# Nanobody mutations against a Chitinophagaceae four helix bundle protein

The target was a four helix bundle protein from Chitinophagaceae.

Target sequence: MFLQLNHQKLHAYTLSRLLVKECYIVVKRFPPDERFALIQQIKRASLSVCLNIAEGASRKSEQERKRFYEIARGSIVEIDAAFDLANDLGYCSETDVTNLSPLMKQTFAILSKLITMDTGSPNFRNP

Starting nanobody (numbered sequentially along the chain): DVQLQASGGGSVQAGGSLRLSCVASQNISSFYGLGWYRQVPGSQRERVALILREVTFYAGSVEGRFTISRDNAKNSIYLQMNNLKPEDSAVYYCRASNYKDYWGQGTQVTVSS

Modelled complex:
């Protein structure tokens, strides 16, 4: 918002911001009893995706960039597992997560490309 | 409360085109998500196309053939369907979402071989 850094041009960052918003929308449908349990875990993991993409994009070292991108991708896996639990507990239906599914898949795929990309020719603008 | 009115369905031969329209009773620029879904009897509703803000997503089976678009001035969401196949036959529903989901009543698309 304020610094106009390179991460703001990454498609992965754009998708992760939408992923955060969508997670926040969906968990509003969960029972209030989950506020400090499953809801909190999903919100924390979603923020971790976005913030670690931004952190990784700011690093000069390829190894450090990939480490932060791996943390972000791991947080996507955590969100996926948390929604398995939400489904098992009856908190959401397939229509409730219809926006989330393509966000999860595409953000995971782009992060996986960023983690494995050859340093000789990476383009951070469109991974 | 938001009302969505879907239209533009009909019968067409394979290879043909249709354009679906969905008119909202309120300003669609306030919605986070805008989409088209389809359903055949006995199956779950399937996402066909989705706009989340300025990012679009398509089902793999329709990619390259269908285009979702919006016209904020007309409060309308569109689905341009080209090179239609019999497998595309379904009831098509538009959706607008923010913190609540709003669905259109559906429009039937029938593609004959």
């Amino acid at each position: 918002m304020f610094l106009q850094l390179n991460h703001q041009k990454l498609h992965a960052y754009t998708l992760s911001r939408l992923l955060v918003k969508e997670c926040y929308i969906v968990v509003k449908r969960f029972p209030p009893d989950e506020r400090f349990a499953l809801i909190q875990q999903i919100k924390r993991a979603s923020l971790s995706v976005c913030l670690n993409i931004a952190e990784g994009a700011s690093r000069k070292s390829e190894q450090e960039r990939k480490r932060f991108y791996e943390i972000a991708r791991g947080s996507i896996v955590e969100i996926d597992a948390a929604f398995d639990l939400a489904n098992d507990l009856g908190y959401c239906s397939e229509t409730d997560v219809t926006n989330l599914s393509p966000l999860m898949k595409q953000t995971f795929a782009i992060l996986s490309k960023l983690i494995t990309m050859d340093t000789g020719s990476p383009n951070f603008r469109n991974p | 409360d938001v009302q969505l009115q879907a239209s533009g369905g009909g019968s067409v031969q394979a290879g043909g085109s249709l354009r679906l329209s969905c008119v909202a009773s309120q300003n669609i620029s306030s919605f986070y998500g805008l989409g088209w879904y389809r359903q055949v009897p006995g199956s779950q509703r399937e996402r066909v196309a989705l706009i989340l803000r300025e990012v679009t997503f398509y089902a793999g089976s329709v990619e390259g053939r269908f285009t979702i678009s919006r016209d904020n001035a007309k409060n309308s969401i569109y689905l341009q369907m080209n090179n239609l196949k019999p497998e595309d036959s379904a009831v098509y529903y538009c959706r607008a979402s923010n913190y609540k989901d709003y669905w259109g009543q559906g429009t039937q698309v029938t593609v004959s071989s």

All structures and effects on binding reported here were computed, and none was measured experimentally.

## 1. K100W

K100, in the binder's CDR3, had no stable contact with the target. Binding-wise, the K100W variant was predicted to be improved, and it became the working design. W100 only grazed target R29, but the neighbouring binder Y99 gained a backbone hydrogen bond to that arginine. Removing a positive charge near R29 may also have helped.

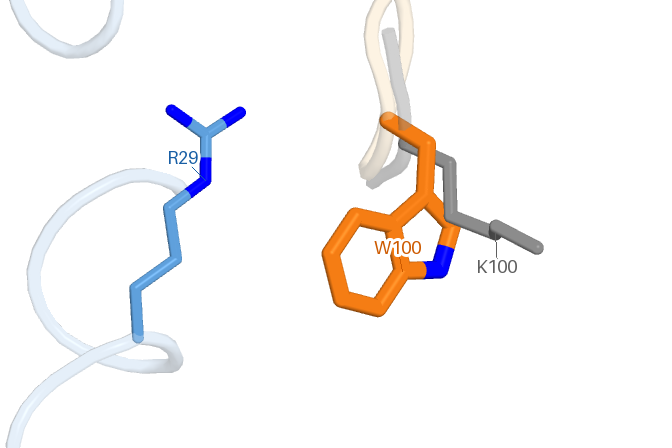
K100W beside target R29, with the old side chain in gray, the new one in orange and the target residue in blue. Only one of the repeated predictions is pictured each time, with dashes for its possible hydrogen bonds; the text goes by what most predictions agree on, which may be fewer bonds.

## 2. L50F/S97R/Y99W

Binder L50 (CDR2) lay against target N99, to which S97 (CDR3) was hydrogen-bonded. Binder Y99 rested on target I25 and K28, with its backbone bonded to R29. The mutant was expected to bind far less avidly than the working design. No reliable binding mode emerged. Enlarging all three side chains may have crowded the interface, but none could be blamed individually.

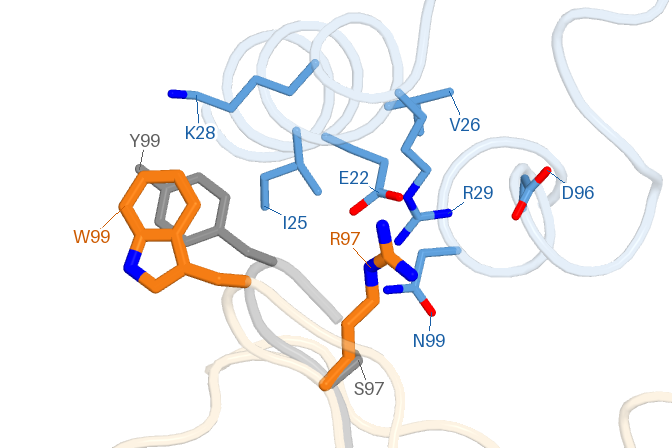
Y99W and S97R overlaid on the earlier pose, near target residues including E22, I25, K28, R29 and N99.

## 3. Y32N/R53K

Binder Y32 (CDR1) covered target L18, K21 and I25, while R53 (CDR2) touched L18 near the like-charged K21. Against the target, this form performed worse than the working design in the prediction. N32 kept K21 and I25 and hydrogen-bonded to target E22, but lost L18, which K53 still touched. The new bond may not have repaid the loss of the aromatic ring, although the mutations were not separated.

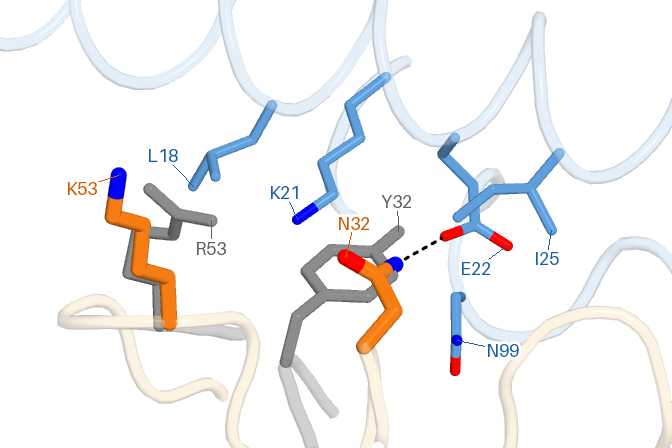
Y32N and R53K with target L18, K21, E22, I25 and N99.

## 4. L52F/R53Q/F57W

In the binder's CDR2, L52 contacted target N99 and L103, R53 contacted L18, and F57 lay across L15, P102, L103 and Q106. For this combination, the model expected binding to fall sharply. The complex could not be modelled with confidence, possibly because the larger residues at binder positions 52 and 57 competed for room around target L103.

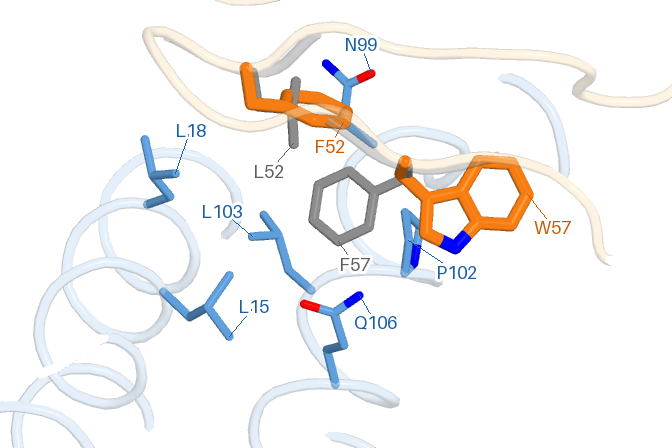
L52F and F57W superimposed on the earlier pose, with target L15, L18, N99, P102, L103 and Q106.

## 5. L50T/S97H/N98D

Binder L50 and S97 both met target N99, and binder N98 (CDR3) brushed I25. Predicted binding was improved, and all three mutations entered the working design.

T50 hydrogen-bonded to target N99, H97 bonded to E22 and rested on I25, and D98 formed a salt bridge with K21. Binder framework residue Y37 moved its hydrogen bond from target T98 to N99, Q44 reached E94, and R47 traded its bond to T98 for packing. Binder R95 lost its bond to N99. Better pairing of polar and charged groups probably explained the gain, though individual contributions were unresolved.

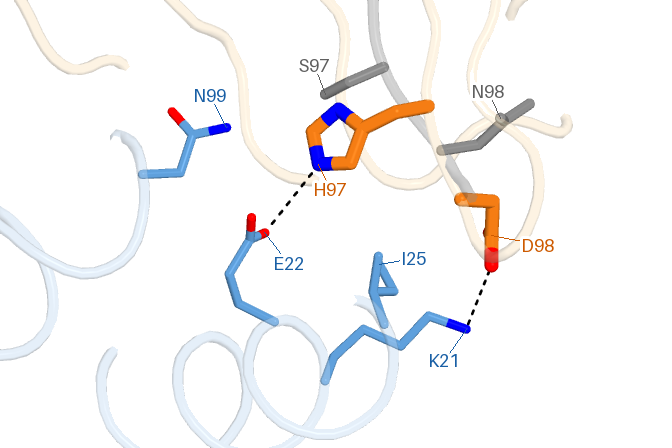
S97H and N98D with target K21, E22, I25 and N99.

## 6. R53E/E54D/H97S

Binder R53 touched target L18 near the positive R17, E54 (CDR2) had no lasting contact, and H97 engaged E22 and I25. The mutant was predicted to bind much less avidly than the working design, and no dependable pose was found. Losing the histidine's contacts may have outweighed any benefit of a negative charge near R17.

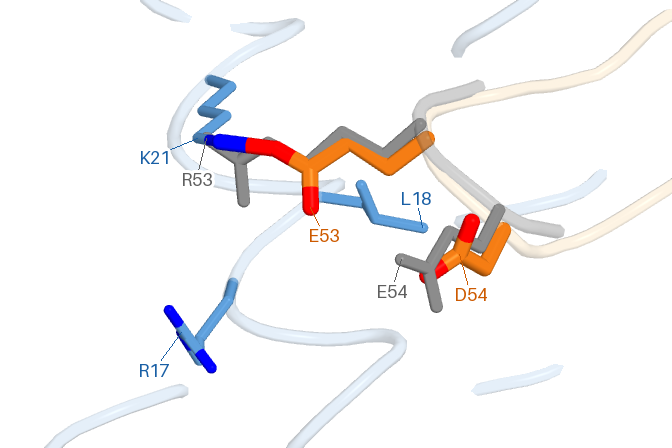
R53E and E54D with target R17, L18 and K21.

## 7. L52S

Binder L52 now sat against target L18, N99 and L103. The L52S form performed far worse than the working design in the calculation, which could not place it confidently on the target. Serine is small and polar, and presumably could not fill the greasy space between the target's leucines.

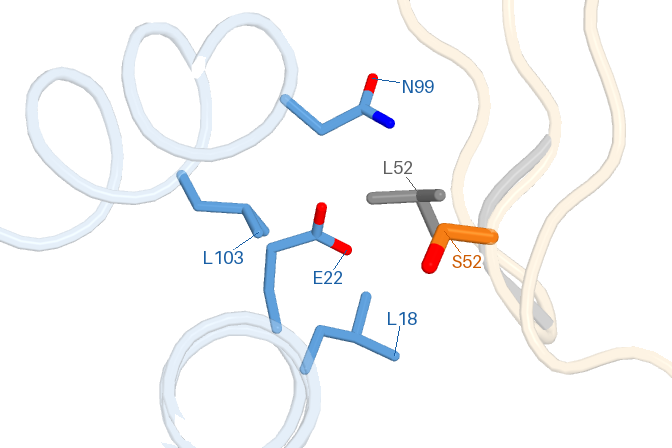
L52S laid onto the earlier pose, with target L18, E22, N99 and L103.

## 8. R53Y

Binder R53 leaned on target L18, close to the like charge of R17. For R53Y, the model expected binding to fall. Y53 kept the L18 contact and removed the charge apposition, but binder Y32 lost L18 and binder Y99 lost Y24. These indirect losses may have accounted for the decline.

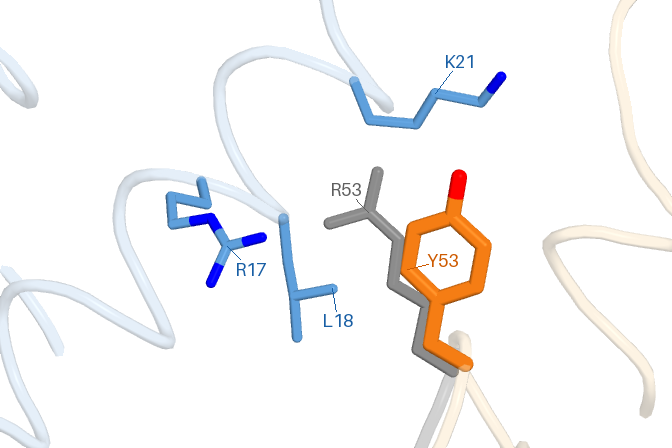
R53Y with target R17, L18 and K21.

## 9. H97R

Binder H97 was hydrogen-bonded to target E22 and lay against I25. Binding-wise, the H97R variant was predicted to be severely impaired. R97 formed a salt bridge with E22 and a hydrogen bond to the backbone of target D96, but left I25 and approached the positive R29. Binder Y37 and R95 gained hydrogen bonds, while T50 lost its bond to target N99. Repulsion and the disturbance of neighbouring contacts probably cost more than the salt bridge returned.

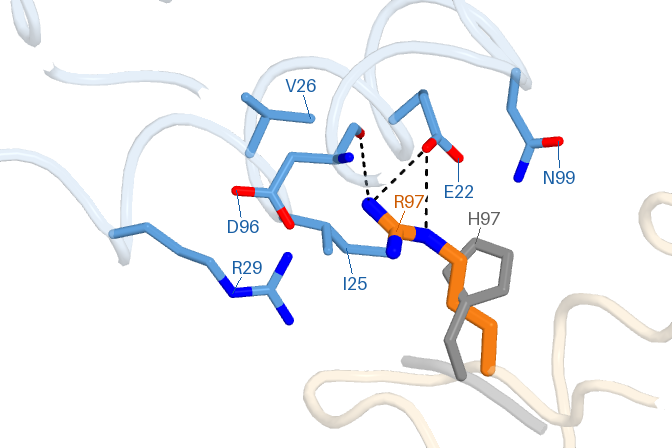
H97R with target E22, I25, V26, R29, D96 and N99.

## 10. L52P/R53F

Binder L52 spanned target L18, N99 and L103, and R53 adjoined L18 and R17. The mutant was expected to bind far less avidly than the working design, and its placement was unreliable. Proline may have distorted CDR2 as well as removing the leucine's contacts, but its effect was not separated from that of R53F.

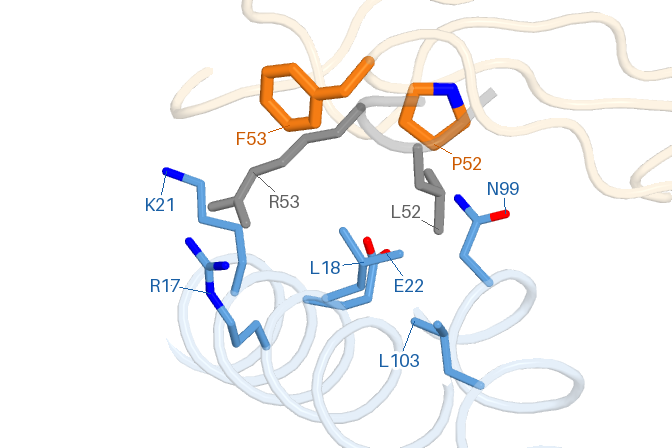
R53F and L52P overlaid on the earlier pose, near target residues including R17, L18, N99 and L103.

## 11. E54D

Binder E54 made no consistent contact with the target. The E54D form was predicted to perform about on a par with the working design, which was retained. D54 also stayed clear of the target, although binder Y99 lost its contact with Y24. This suggested that the decline in step 6 arose from R53E, H97S or both.

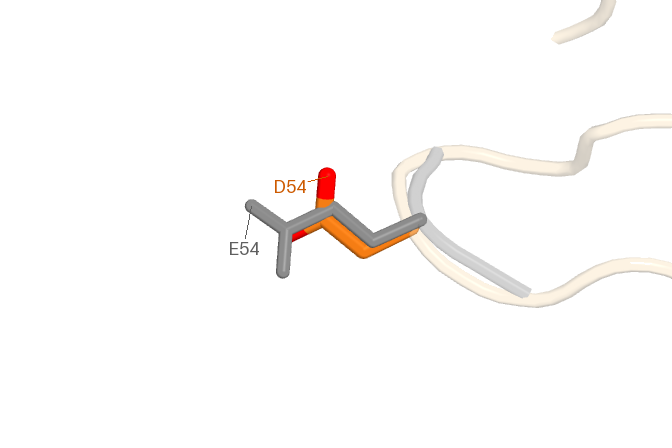
E54D, with no target residue close enough to be drawn.

## 12. F31L/R53Y

Binder F31 (CDR1) had no persistent target contact, and R53 touched L18 near R17. For this pair, the model expected binding to rise, and both mutations were carried forward. Y53 lay on target L18, which binder F57 gained and Y32 lost, while L31 remained off the interface. Since R53Y alone had been unfavorable, F31L made the difference in this background. Its contacts did not explain why, though it may have altered how the loops settled.

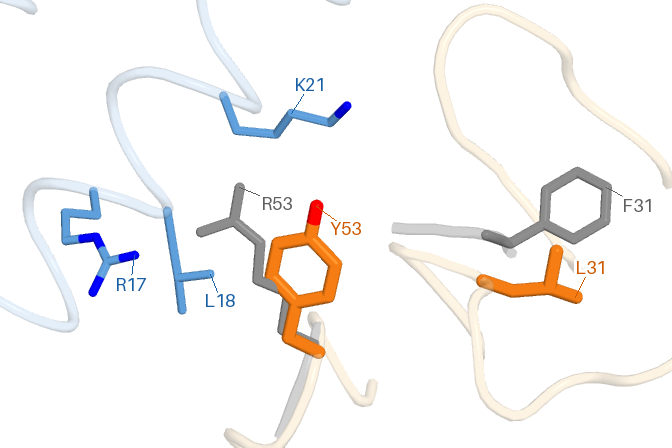
R53Y and F31L with target R17, L18 and K21.

## 13. Y53T/D98N

Binder Y53 rested on target L18, and D98 was salt-bridged to K21. Predicted binding was strongly impaired. T53 scarcely reached L18, which binder L52 and F57 also lost, and N98 only skimmed K21 and I25. Binder Y37 gained a hydrogen bond to target T98. Both the thinner hydrophobic cover and the missing charge pair could have contributed.

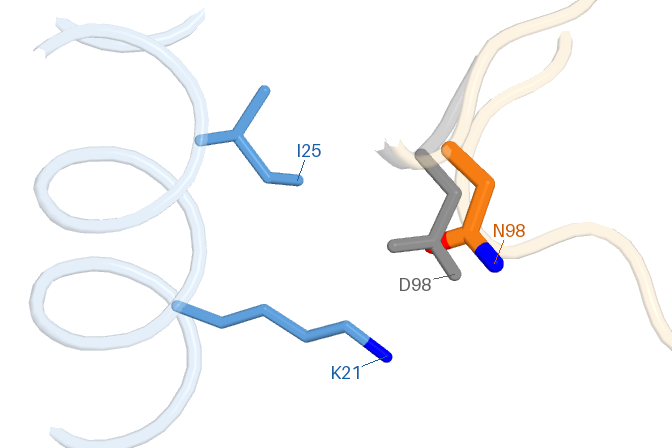
D98N with target K21 and I25.

## 14. Y53H/V55I/R95H

Binder Y53 and V55 (CDR2) both contacted target L18, and R95 (CDR3) lay near the like-charged R29. The mutant was predicted to bind much less avidly than the working design. H53 and I55 still touched L18, H95 had no stable partner, and binder H97 gained packing against E22. However, binder L52 and F57 lost L18, and Y37 lost its bond to target N99, which perhaps outweighed any relief of repulsion.

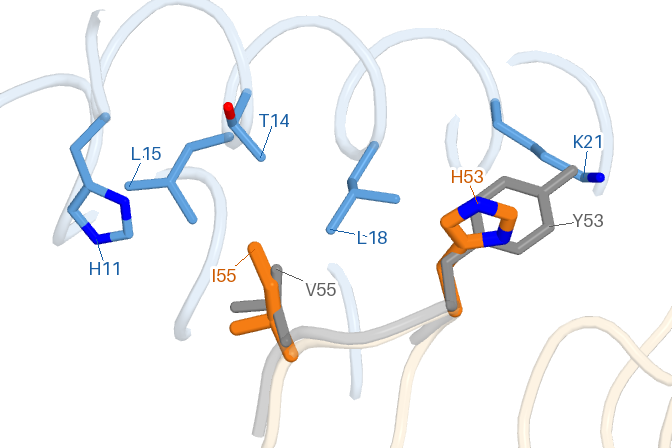
V55I and Y53H with target H11, T14, L15, L18 and K21.

## 15. D98G

Binder D98 paired with target K21 through a salt bridge. Against the target, the D98G form performed far worse than the working design in the model. G98 made only glancing contact with I25, binder Y99 lost I25, and F57 lost L18. Together with step 13, this pointed to the importance of the charge pair, although glycine may also have loosened CDR3.

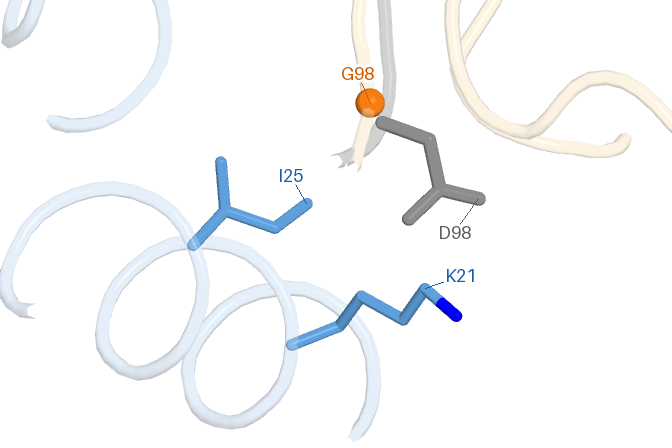
D98G with target K21 and I25.

## 16. Y32F

Binder Y32 lay against target K21 and I25 and now hydrogen-bonded to E22. For Y32F, the model expected binding to fall. F32 packed against L18, K21, E22 and I25 but could not form the hydrogen bond. Read alongside step 3, this suggested that the site favored a ring and a polar group together, as tyrosine provides.

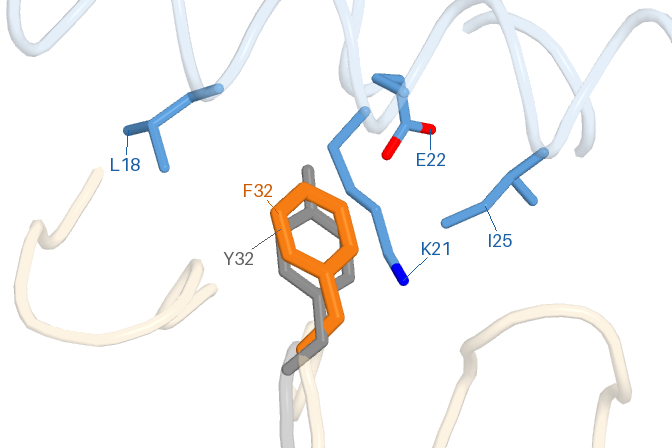
Y32F with target L18, K21, E22 and I25.

## 17. L52N

Binder L52 was nestled among target L18, N99 and L103. Binding-wise, the L52N variant was predicted to be greatly impaired, with no trustworthy binding mode. Asparagine is close to leucine in size, so this result and that of L52S implied a need for hydrophobic character as well as volume.

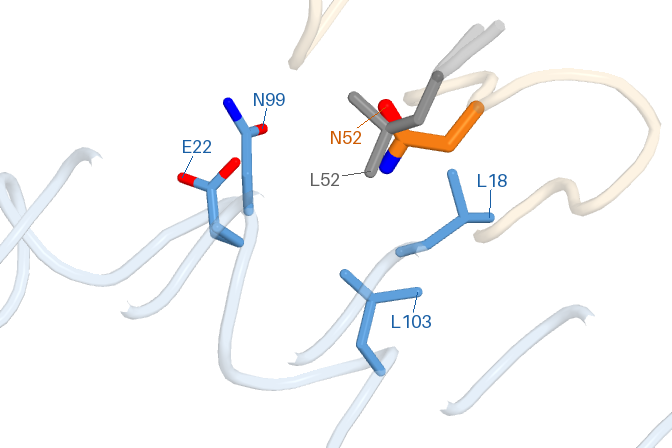
L52N superimposed on the earlier pose, with target L18, E22, N99 and L103.

## 18. D101S

Binder D101 (CDR3) formed a salt bridge with target R29. The D101S mutant was expected to bind less avidly than the working design. S101 hardly reached R29, and the loss of the charge pair was the likely cause.

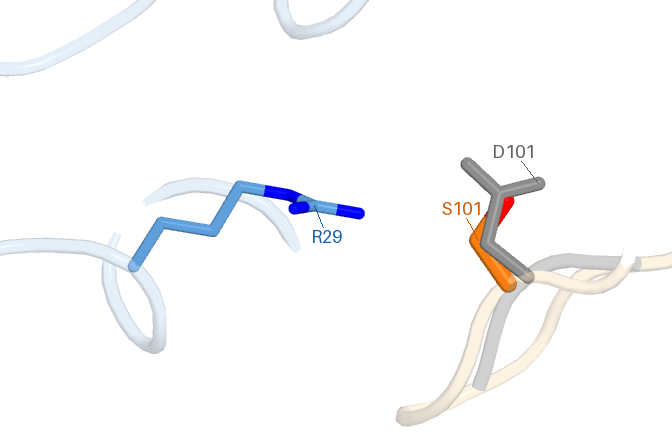
D101S with target R29.

## Final design and target preferences

The best design was that of step 12, carrying F31L/L50T/R53Y/S97H/N98D/K100W. It had a confidently modelled interface and was predicted to bind far better than the starting nanobody.

Final sequence: DVQLQASGGGSVQAGGSLRLSCVASQNISSLYGLGWYRQVPGSQRERVATILYEVTFYAGSVEGRFTISRDNAKNSIYLQMNNLKPEDSAVYYCRAHDYWDYWGQGTQVTVSS

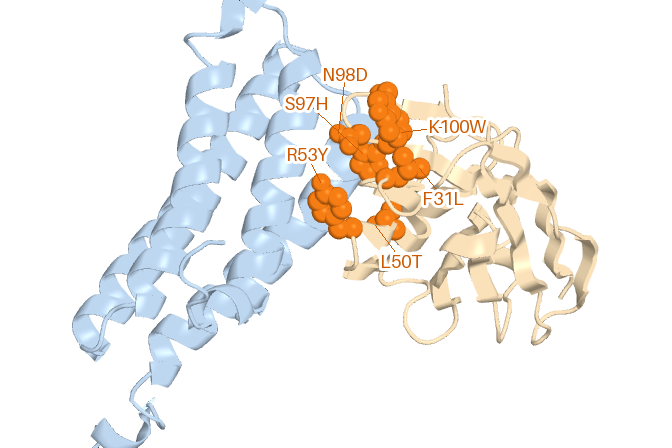
The final complex, with the target in pale blue, the binder in pale orange and side chains that differ from the start as orange spheres.

The predictions favored hydrophobic cover of the helical surface around target L15, L18, P102 and L103, supplied by binder L52, Y53, V55 and F57. Every variant that replaced L52 lost a reliable pose, and Y53 was favored only alongside L31.

The adjoining polar surface called for matched partners: acidic residues at binder positions 98 and 101 for target K21 and R29, and tyrosine at 32 and histidine at 97 for hydrogen bonds to E22. Binder T50 and Y37 bonded to target N99, R47 held target T98 and P102, and Y99 covered Y24, I25 and K28, though none of these was tested alone. Tryptophan was preferred to lysine at binder position 100.

The predictions argued against polar residues at binder position 52, arginine at 97, removing the hydroxyl of Y32 or the charge of D98 or D101, and enlarging several interface side chains at once.